Fitting a nanobody to a bacterial acylphosphatase

A leucine sits at the end of a helix in this acylphosphatase from Cellvibrionaceae, offering a greasy patch just where the chain turns into a loop. Our starting nanobody settles around it. No binder here has been made or assayed, so all structures and outcomes are computed.

The target sequence: MEIKKGWVSGRVQGVGFRYFTQQTAESLGLEGYAKNLSDGRVEVLLSGPSSRITEAQQALTLGPELARVSSVEWMDVDAESAMAGFRIL

The starting nanobody: EVQLVESGGGLVQPGGSLRLSCAASGGTSSNYVMGWFRQAPGKEREFVAAITWRRGKTAYADSVKGRFTISADNSKNTAYLQMNSLKPEDTAVYYCAKRSGGGYKDWGQGTLVTVSS

In silico complex, binder last:
């Protein structure tokens, strides 16, 4: 079980990206959140099995139809970060 | 409902190449992701590569970057996986899958790739 936090850059707000992330996470049994940031990025937290997180990371690189993902940065976070379900923030 | 049919699997020596095809039929949605997954006996299915149908944007697993190339031919409704520099650890049943939303929900039946001397 791992927790990863990511920052998605590009044309990623107002294009259904957070909903896309939620659907992806739920299909993989992952918990966390997707949050619009004021600088135009989307912050994503993914919690679950490492193989499922890796699959979600690949999906986020592609994004939904209207998104244009330019880059994604990821970092590991401490396991003490607790989260229930997947939330849009 | 979409039907996905993989082809092109077979036996190949290490260092060799194969090209897999995934033909889609029955679907009318124009915007989706086609992905390739693989599963070796006794192991979990793992992601290999994906391509967005309209944009042509690709993603690859680290284990295949530089060796595998995914592409799509929209006129034939077909995705391809070019596999070069094949290794014994690439041996698996390869599945194509289609994703129109948050998950891959349409799956092919698989094509076996065996890399062995």
């Amino acid at each position: 079980m791992e927790i990863k936090k990511g920052w998605v850059s590009g044309r990623v707000q107002g294009v259904g990206f957070r909903y896309f992330t939620q659907q992806t996470a739920e299909s993989l049994g992952l918990e966390g959140y997707a949050k619009n940031l004021s600088d135009g990025r989307v912050e994503v937290l993914l919690s679950g099995p490492s193989s499922r997180i890796t699959e979600a990371q690949q999906a986020l690189t592609l994004g939904p139809e209207l998104a244009r993902v330019s880059s994604v940065e990821w970092m590991d976070v401490d396991a003490e970060s607790a989260m229930a379900g997947f939330r849009i923030l | 409902e979409v039907q996905l049919v993989e082809s092109g699997g077979g036996l190949v020596q290490p260092g060799g190449s194969l090209r897999l095809s995934c033909a889609a039929s029955g679907g009318t949605s124009s915007n989706y992701v086609m992905g390739w997954f693989r599963q070796a006996p006794g192991k979990e299915r793992e992601f290999v590569a994906a391509i967005t149908w309209r944009r042509g944007k690709t993603a690859y697993a680290d284990s295949v970057k530089g060796r595998f190339t995914i592409s799509a031919d929209n006129s034939k409704n077909t995705a391809y996986l070019q596999m070069n520099s094949l290794k014994p650890e690439d041996t698996a049943v390869y599945y194509c899958a289609k994703r129109s939303g948050g998950g891959y929900k349409d799956w092919g039946q698989g094509t076996l790739v065996t890399v062995s001397s």

Numbering is sequential along each chain, with no antibody scheme. That leucine is the target's Leu62, and the nanobody meets it with Val33, Thr52, Lys57 and Ala59. Every swap is in the nanobody, and each variant is built on and compared with the running best, initially this starting design.

What does Thr52Val + Gly102Glu do? Thr52 in CDR2 rests on the target's Leu62, while the backbone of Gly102 in CDR3 hydrogen-bonds to its Ser27. The pair is predicted to be deleterious. No reliable pose emerges, perhaps because glutamate crowds a close backbone approach.

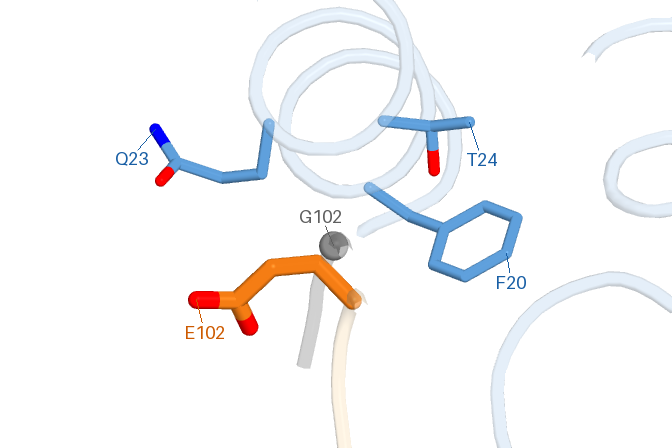
Gly102Glu near the target's Phe20, Gln23 and Thr24, with the old side chain gray, the new one orange and target residues blue. Only one of the repeated predictions is pictured each time, with dashes for its possible hydrogen bonds; a bond that most other predictions lack is treated as absent in the text.

How about Ala50Met + Thr58Phe? Both CDR2 residues only graze the target's Leu62. The calculation strongly disfavors the variant and cannot place it confidently. There may be too little room for these larger side chains.

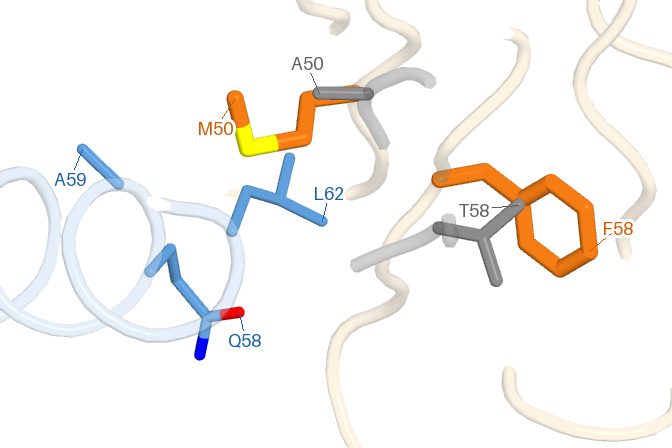
Ala50Met + Thr58Phe beside the target's Gln58, Ala59 and Leu62.

What happens in CDR3 with Arg99Lys + Gly103Tyr + Tyr104Trp? Arg99 lies against the target's Phe20, Gly103 brushes Ser27, and Tyr104 brushes Glu55. The modelled interface deteriorates sharply. With no dependable pose, the contacts cannot single out a cause.

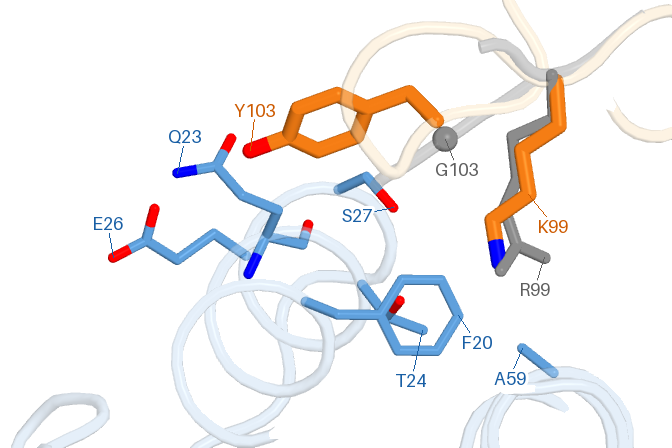
Arg99Lys + Gly103Tyr in an overlay, near the target's Phe20, Thr24 and Ser27.

And Arg55Lys + Gly103Asn + Tyr104Asn? Arg55 in CDR2 hydrogen-bonds to the target backbone at Leu62 and Gly63, close to the like-charged Arg68, while the other two touch lightly. This variant badly underperforms in silico, and its placement is uncertain. Lysine keeps the charge but may not reproduce arginine's hydrogen bonds.

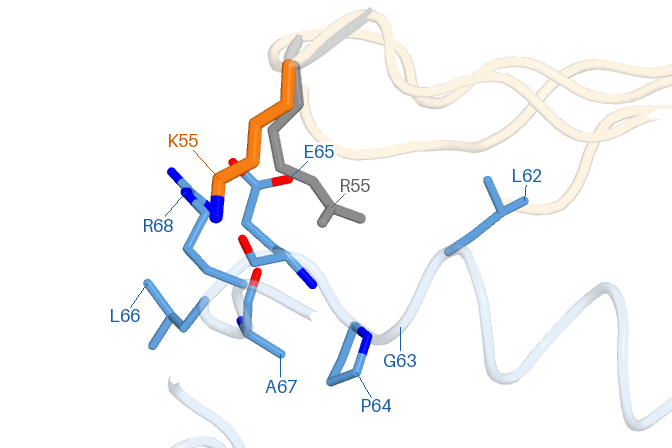
Arg55Lys in an overlay, along the target's Leu62 to Arg68.

How does Thr58Phe + Ala59Leu fare? Thr58 skims the target's Leu62, and Ala59 sits against it. The predicted effect is strongly deleterious. No convincing pose is found, and crowding near the leucine is again plausible.

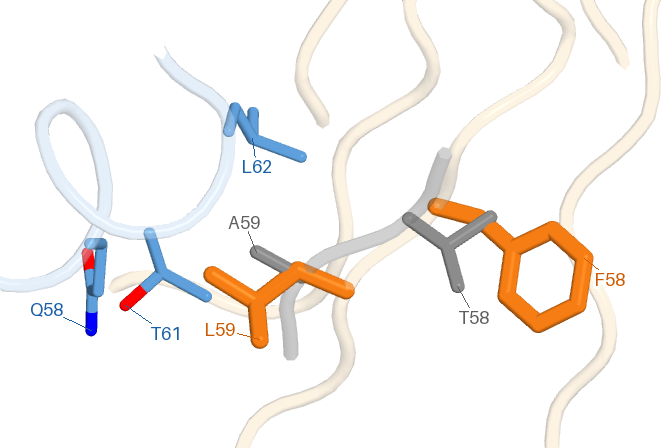
Thr58Phe + Ala59Leu by the target's Gln58, Thr61 and Leu62.

What about Arg54His + Gly102Lys? Arg54 in CDR2 forms a salt bridge with the target's Glu65, and Gly102 has its backbone bond to Ser27. The calculation heavily disfavors the pair, leaving the pose unresolved. Long side chains of either charge have now accompanied losses at 102, which suggests a problem of space.

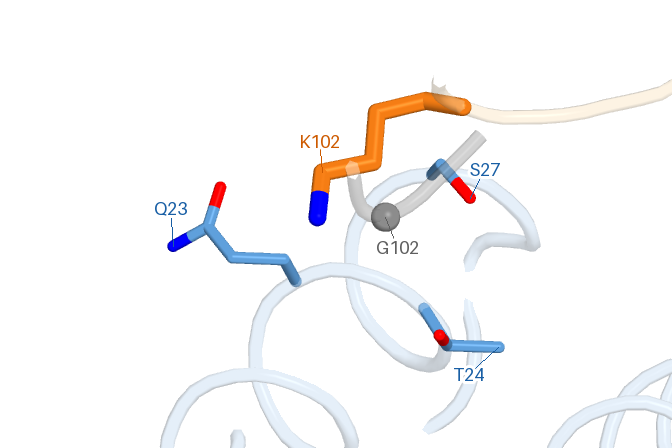
Gly102Lys near the target's Gln23, Thr24 and Ser27.

Where does Asn31Thr + Arg54Lys + Gly103Ser lead? Asn31 in CDR1 leans on the target's Glu65, Arg54 pairs with that same glutamate, and Gly103 skims Ser27. The modelled interface improves greatly, making this the running best. Neither Thr31 nor Lys54 holds a steady contact, and Ser103 still only skims Ser27. Elsewhere, Arg99 gains a hydrogen bond to the target's Gly63 backbone, Gly102 trades Ser27 for Gln23, and Arg55 loses its bond to Leu62. The gain may come from this resettling, though no single swap can be credited.

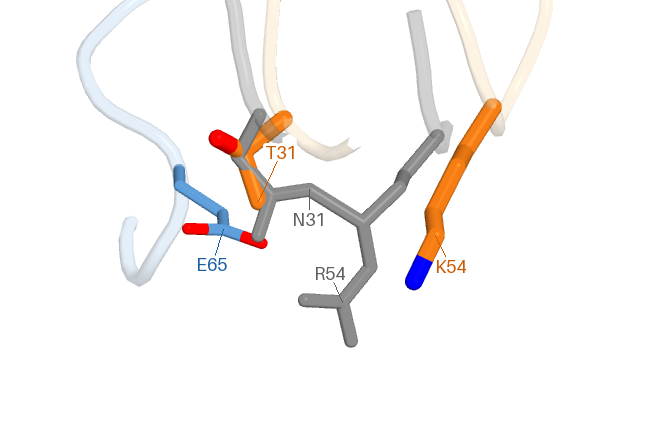
Asn31Thr + Arg54Lys by the target's Glu65.

What comes of Trp53Met + Ser103Tyr? Trp53 in CDR2 has no lasting target contact, and Ser103 hardly reaches Ser27. The variant outperforms in silico, and both swaps carry forward. Met53 stays free, but Tyr103 packs against Ser27. The nanobody's Glu44 also gains a salt bridge to the target's Arg52, and its Ala59 meets Gln58. A ring covering more helix is a likely contributor, and tyrosine here is evidently tolerable despite its earlier appearance in a losing variant.

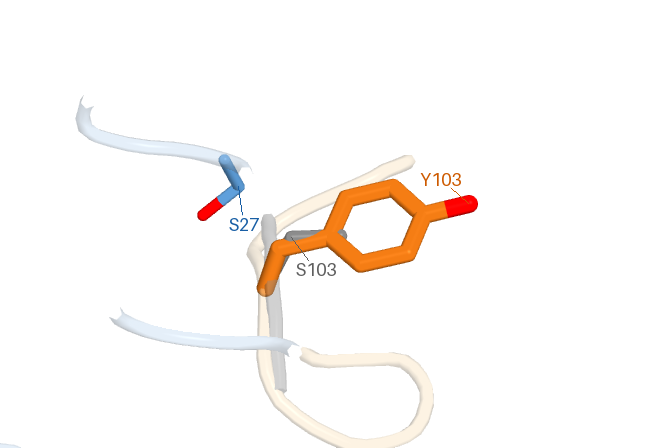
Ser103Tyr beside the target's Ser27.

What is the effect of Tyr32Val + Gly102Ser? Tyr32 in CDR1 lies across the target's Pro64 and Glu65, and the Gly102 backbone now bonds to Gln23 and Thr24. The calculation disfavors this pair. Val32 only brushes Glu65, while Ser102 touches Phe20 and Gln23 and keeps just the Thr24 bond. Lost coverage of the loop and a lost hydrogen bond could both matter.

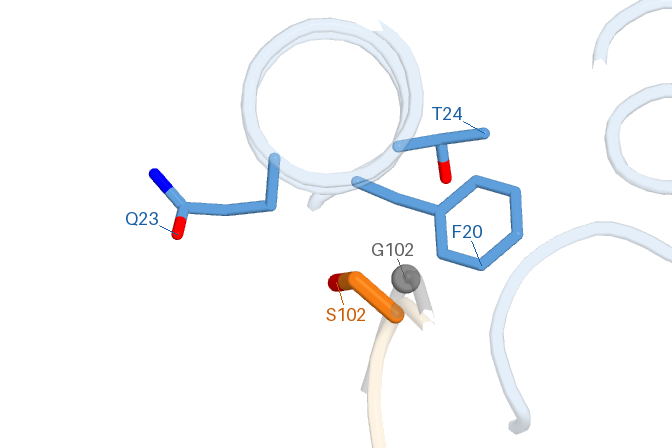
Gly102Ser near the target's Phe20, Gln23 and Thr24.

How does the interface take Tyr32Asp + Arg55Pro? Tyr32 covers the target's Pro64 and Glu65, and Arg55 now rests against Arg68. The predicted loss is large, with no trustworthy pose. Aspartate may be repelled by Glu65, and proline may distort CDR2.

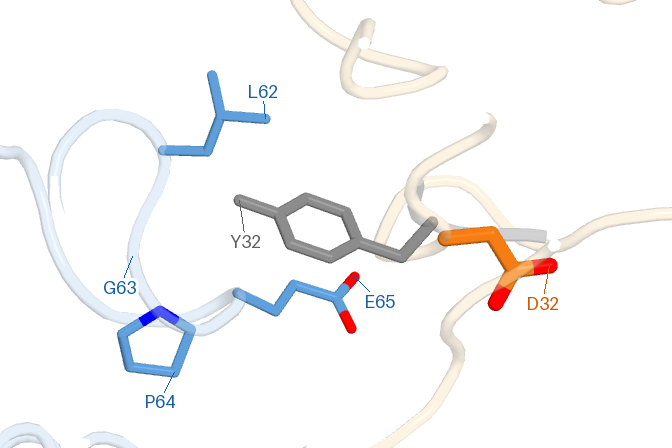
Tyr32Asp in an overlay, along the target's Leu62 to Glu65.

What follows from Thr31Ile + Tyr103Trp? Thr31 has no steady partner, and Tyr103 sits on the target's Ser27. The pair is predicted to be beneficial and becomes the running best. Ile31 remains free, while Trp103 spreads over Thr24, Ser27 and Leu28. Tyr32 gains a hydrogen bond to the target's Leu62 backbone, and the Phe47 backbone gains one to Glu55, though some packing by the nanobody's Phe37, Lys57 and Ala59 goes. The broader ring probably suits this helix face, although its effect is not isolated.

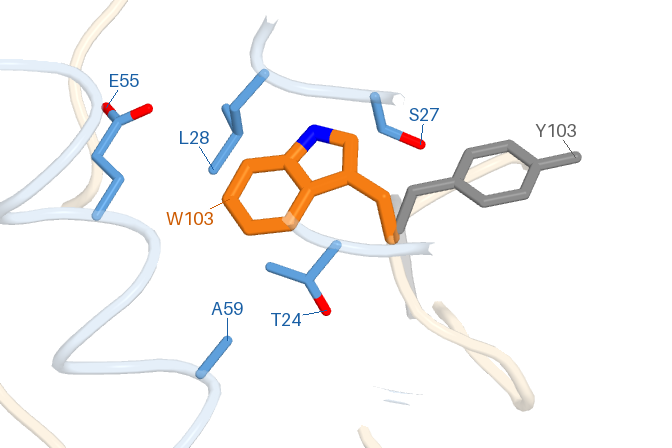
Tyr103Trp with the target's Thr24, Ser27 and Leu28.

What does Ala50Val + Lys57Ser bring? Ala50 grazes the target's Leu62, while Lys57 packs against it and hydrogen-bonds to the backbone of Thr61 and Val69. The variant falls far behind in silico and has no settled pose. Serine is probably too short to make lysine's bonds.

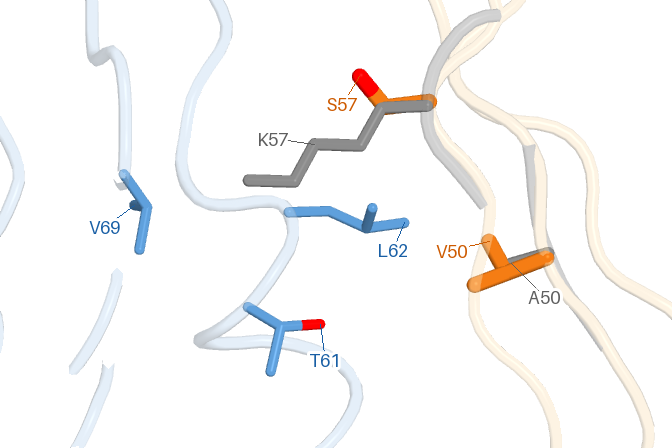
Ala50Val + Lys57Ser in an overlay, by the target's Thr61, Leu62 and Val69.

And what of Tyr32Arg + Arg99Glu? Tyr32 now hydrogen-bonds to the target backbone from Leu62 to Pro64 as well as covering the loop, and Arg99 rests on Phe20. The calculation strongly disfavors the pair and finds no firm placement. Losing the ring or reversing the charge at 99 could be responsible.

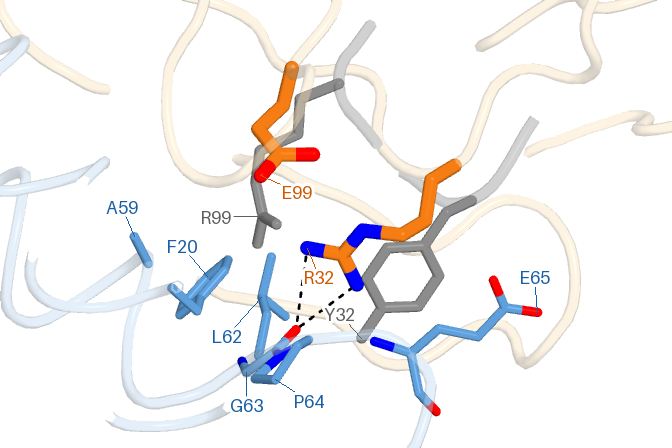
Tyr32Arg + Arg99Glu near the target's Phe20 and Leu62 to Glu65.

How does Tyr32Phe + Arg55Met + Gly101Ile compare? Tyr32 bonds to the target's loop, Arg55 lies against Arg68, and Gly101 in CDR3 brushes Phe20 and Gln23. The modelled interface deteriorates. Phe32 keeps the packing without the hydrogen bonds, Met55 still meets Arg68, and Ile101 reaches the target's Tyr19. Arg99 gains a bond to Gly63, but Val33 leaves Leu62 and Gly102 loses Thr24. The missing tyrosine hydroxyl is one plausible cause.

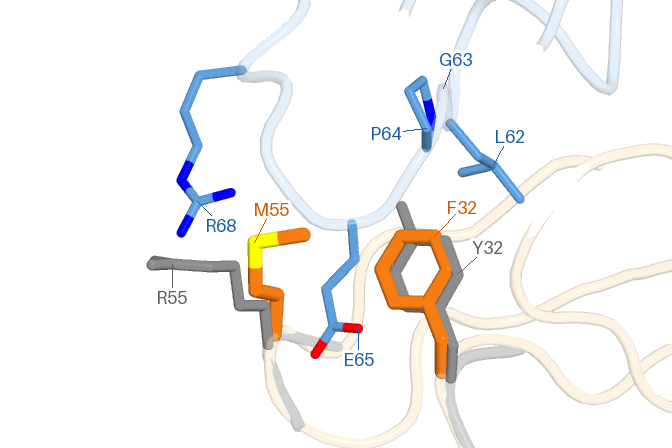
Tyr32Phe + Arg55Met along the target's Leu62 to Glu65 and Arg68.

What happens with Arg55Asp + Arg99Gln? Arg55 sits by the target's like-charged Arg68, and Arg99 lies on Phe20. The swaps are predicted to be highly deleterious, yielding no clear pose. Any benefit from placing an acid near Arg68 may be outweighed by losing the arginines' contacts.

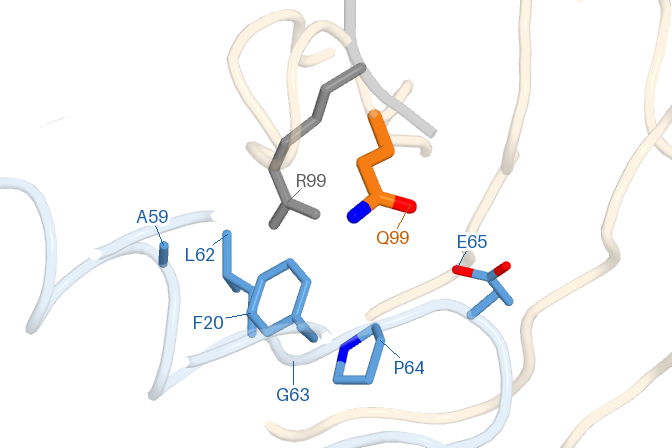
Arg99Gln near the target's Phe20, Ala59 and Leu62.

What about Lys57Met + Thr58Met + Arg99Val? Lys57 bonds to the target backbone at Thr61 and Val69, Thr58 skims Leu62, and Arg99 contacts Phe20. This variant underperforms by a wide margin in silico. The nanobody adopts a different pose, with Met57 on the target's Phe20, Ala59 and Leu62, Met58 still skimming Leu62, and Val99 brushing Gln58 and Thr61. The two basic side chains may have helped hold the earlier orientation.

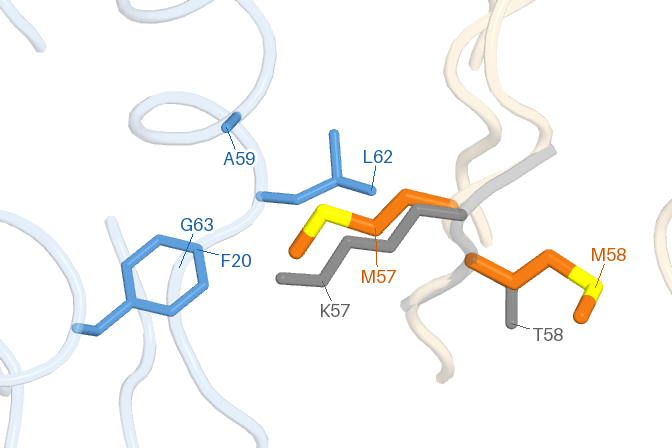
Lys57Met + Thr58Met in an overlay, near the target's Phe20, Ala59 and Leu62.

The best design overall carries Asn31Ile + Trp53Met + Arg54Lys + Gly103Trp. The calculation favors it far above the start and is confident of its interface.

Its sequence: EVQLVESGGGLVQPGGSLRLSCAASGGTSSIYVMGWFRQAPGKEREFVAAITMKRGKTAYADSVKGRFTISADNSKNTAYLQMNSLKPEDTAVYYCAKRSGGWYKDWGQGTLVTVSS

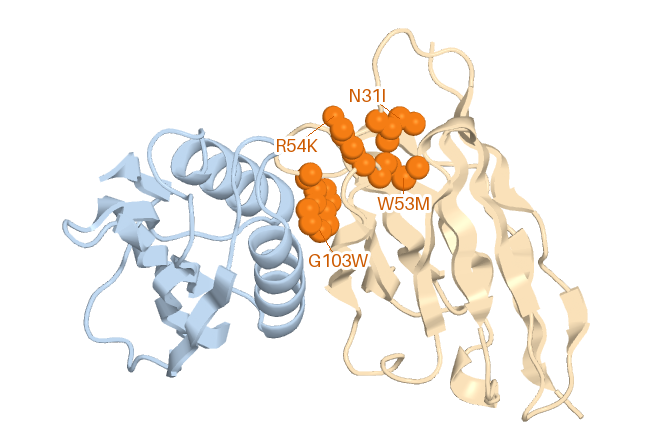
The final complex, with the target pale blue, the nanobody pale orange and side chains that differ from the start as orange spheres.

What does this target want? Swaps always came in groups, so preferences at single positions are inferences. The predictions favor compact residues around the target's Leu62, namely the nanobody's Val33, Ala50, Thr52 and Ala59. They favor Tyr32, with both ring and hydroxyl, on the adjoining loop, and Lys57 reaching the backbone of Thr61 and Val69. Against the helix bearing Phe20, they favor Arg99 on that ring, Gly102 bonding through its backbone to Gln23 and Thr24, and a broad aromatic at 103 over Thr24, Ser27 and Leu28.

The framework helps too, with Glu44 pairing with the target's Arg52, Phe47 on Glu55 and Gln58, and the Tyr60 backbone bonding to Gln58. The starting salt bridge to Glu65 appears dispensable. The predictions advise against added bulk at nanobody positions 50, 58, 59 and 102, and against replacing Tyr32, Lys57, Arg99 or even Arg55, despite the like charge beside it.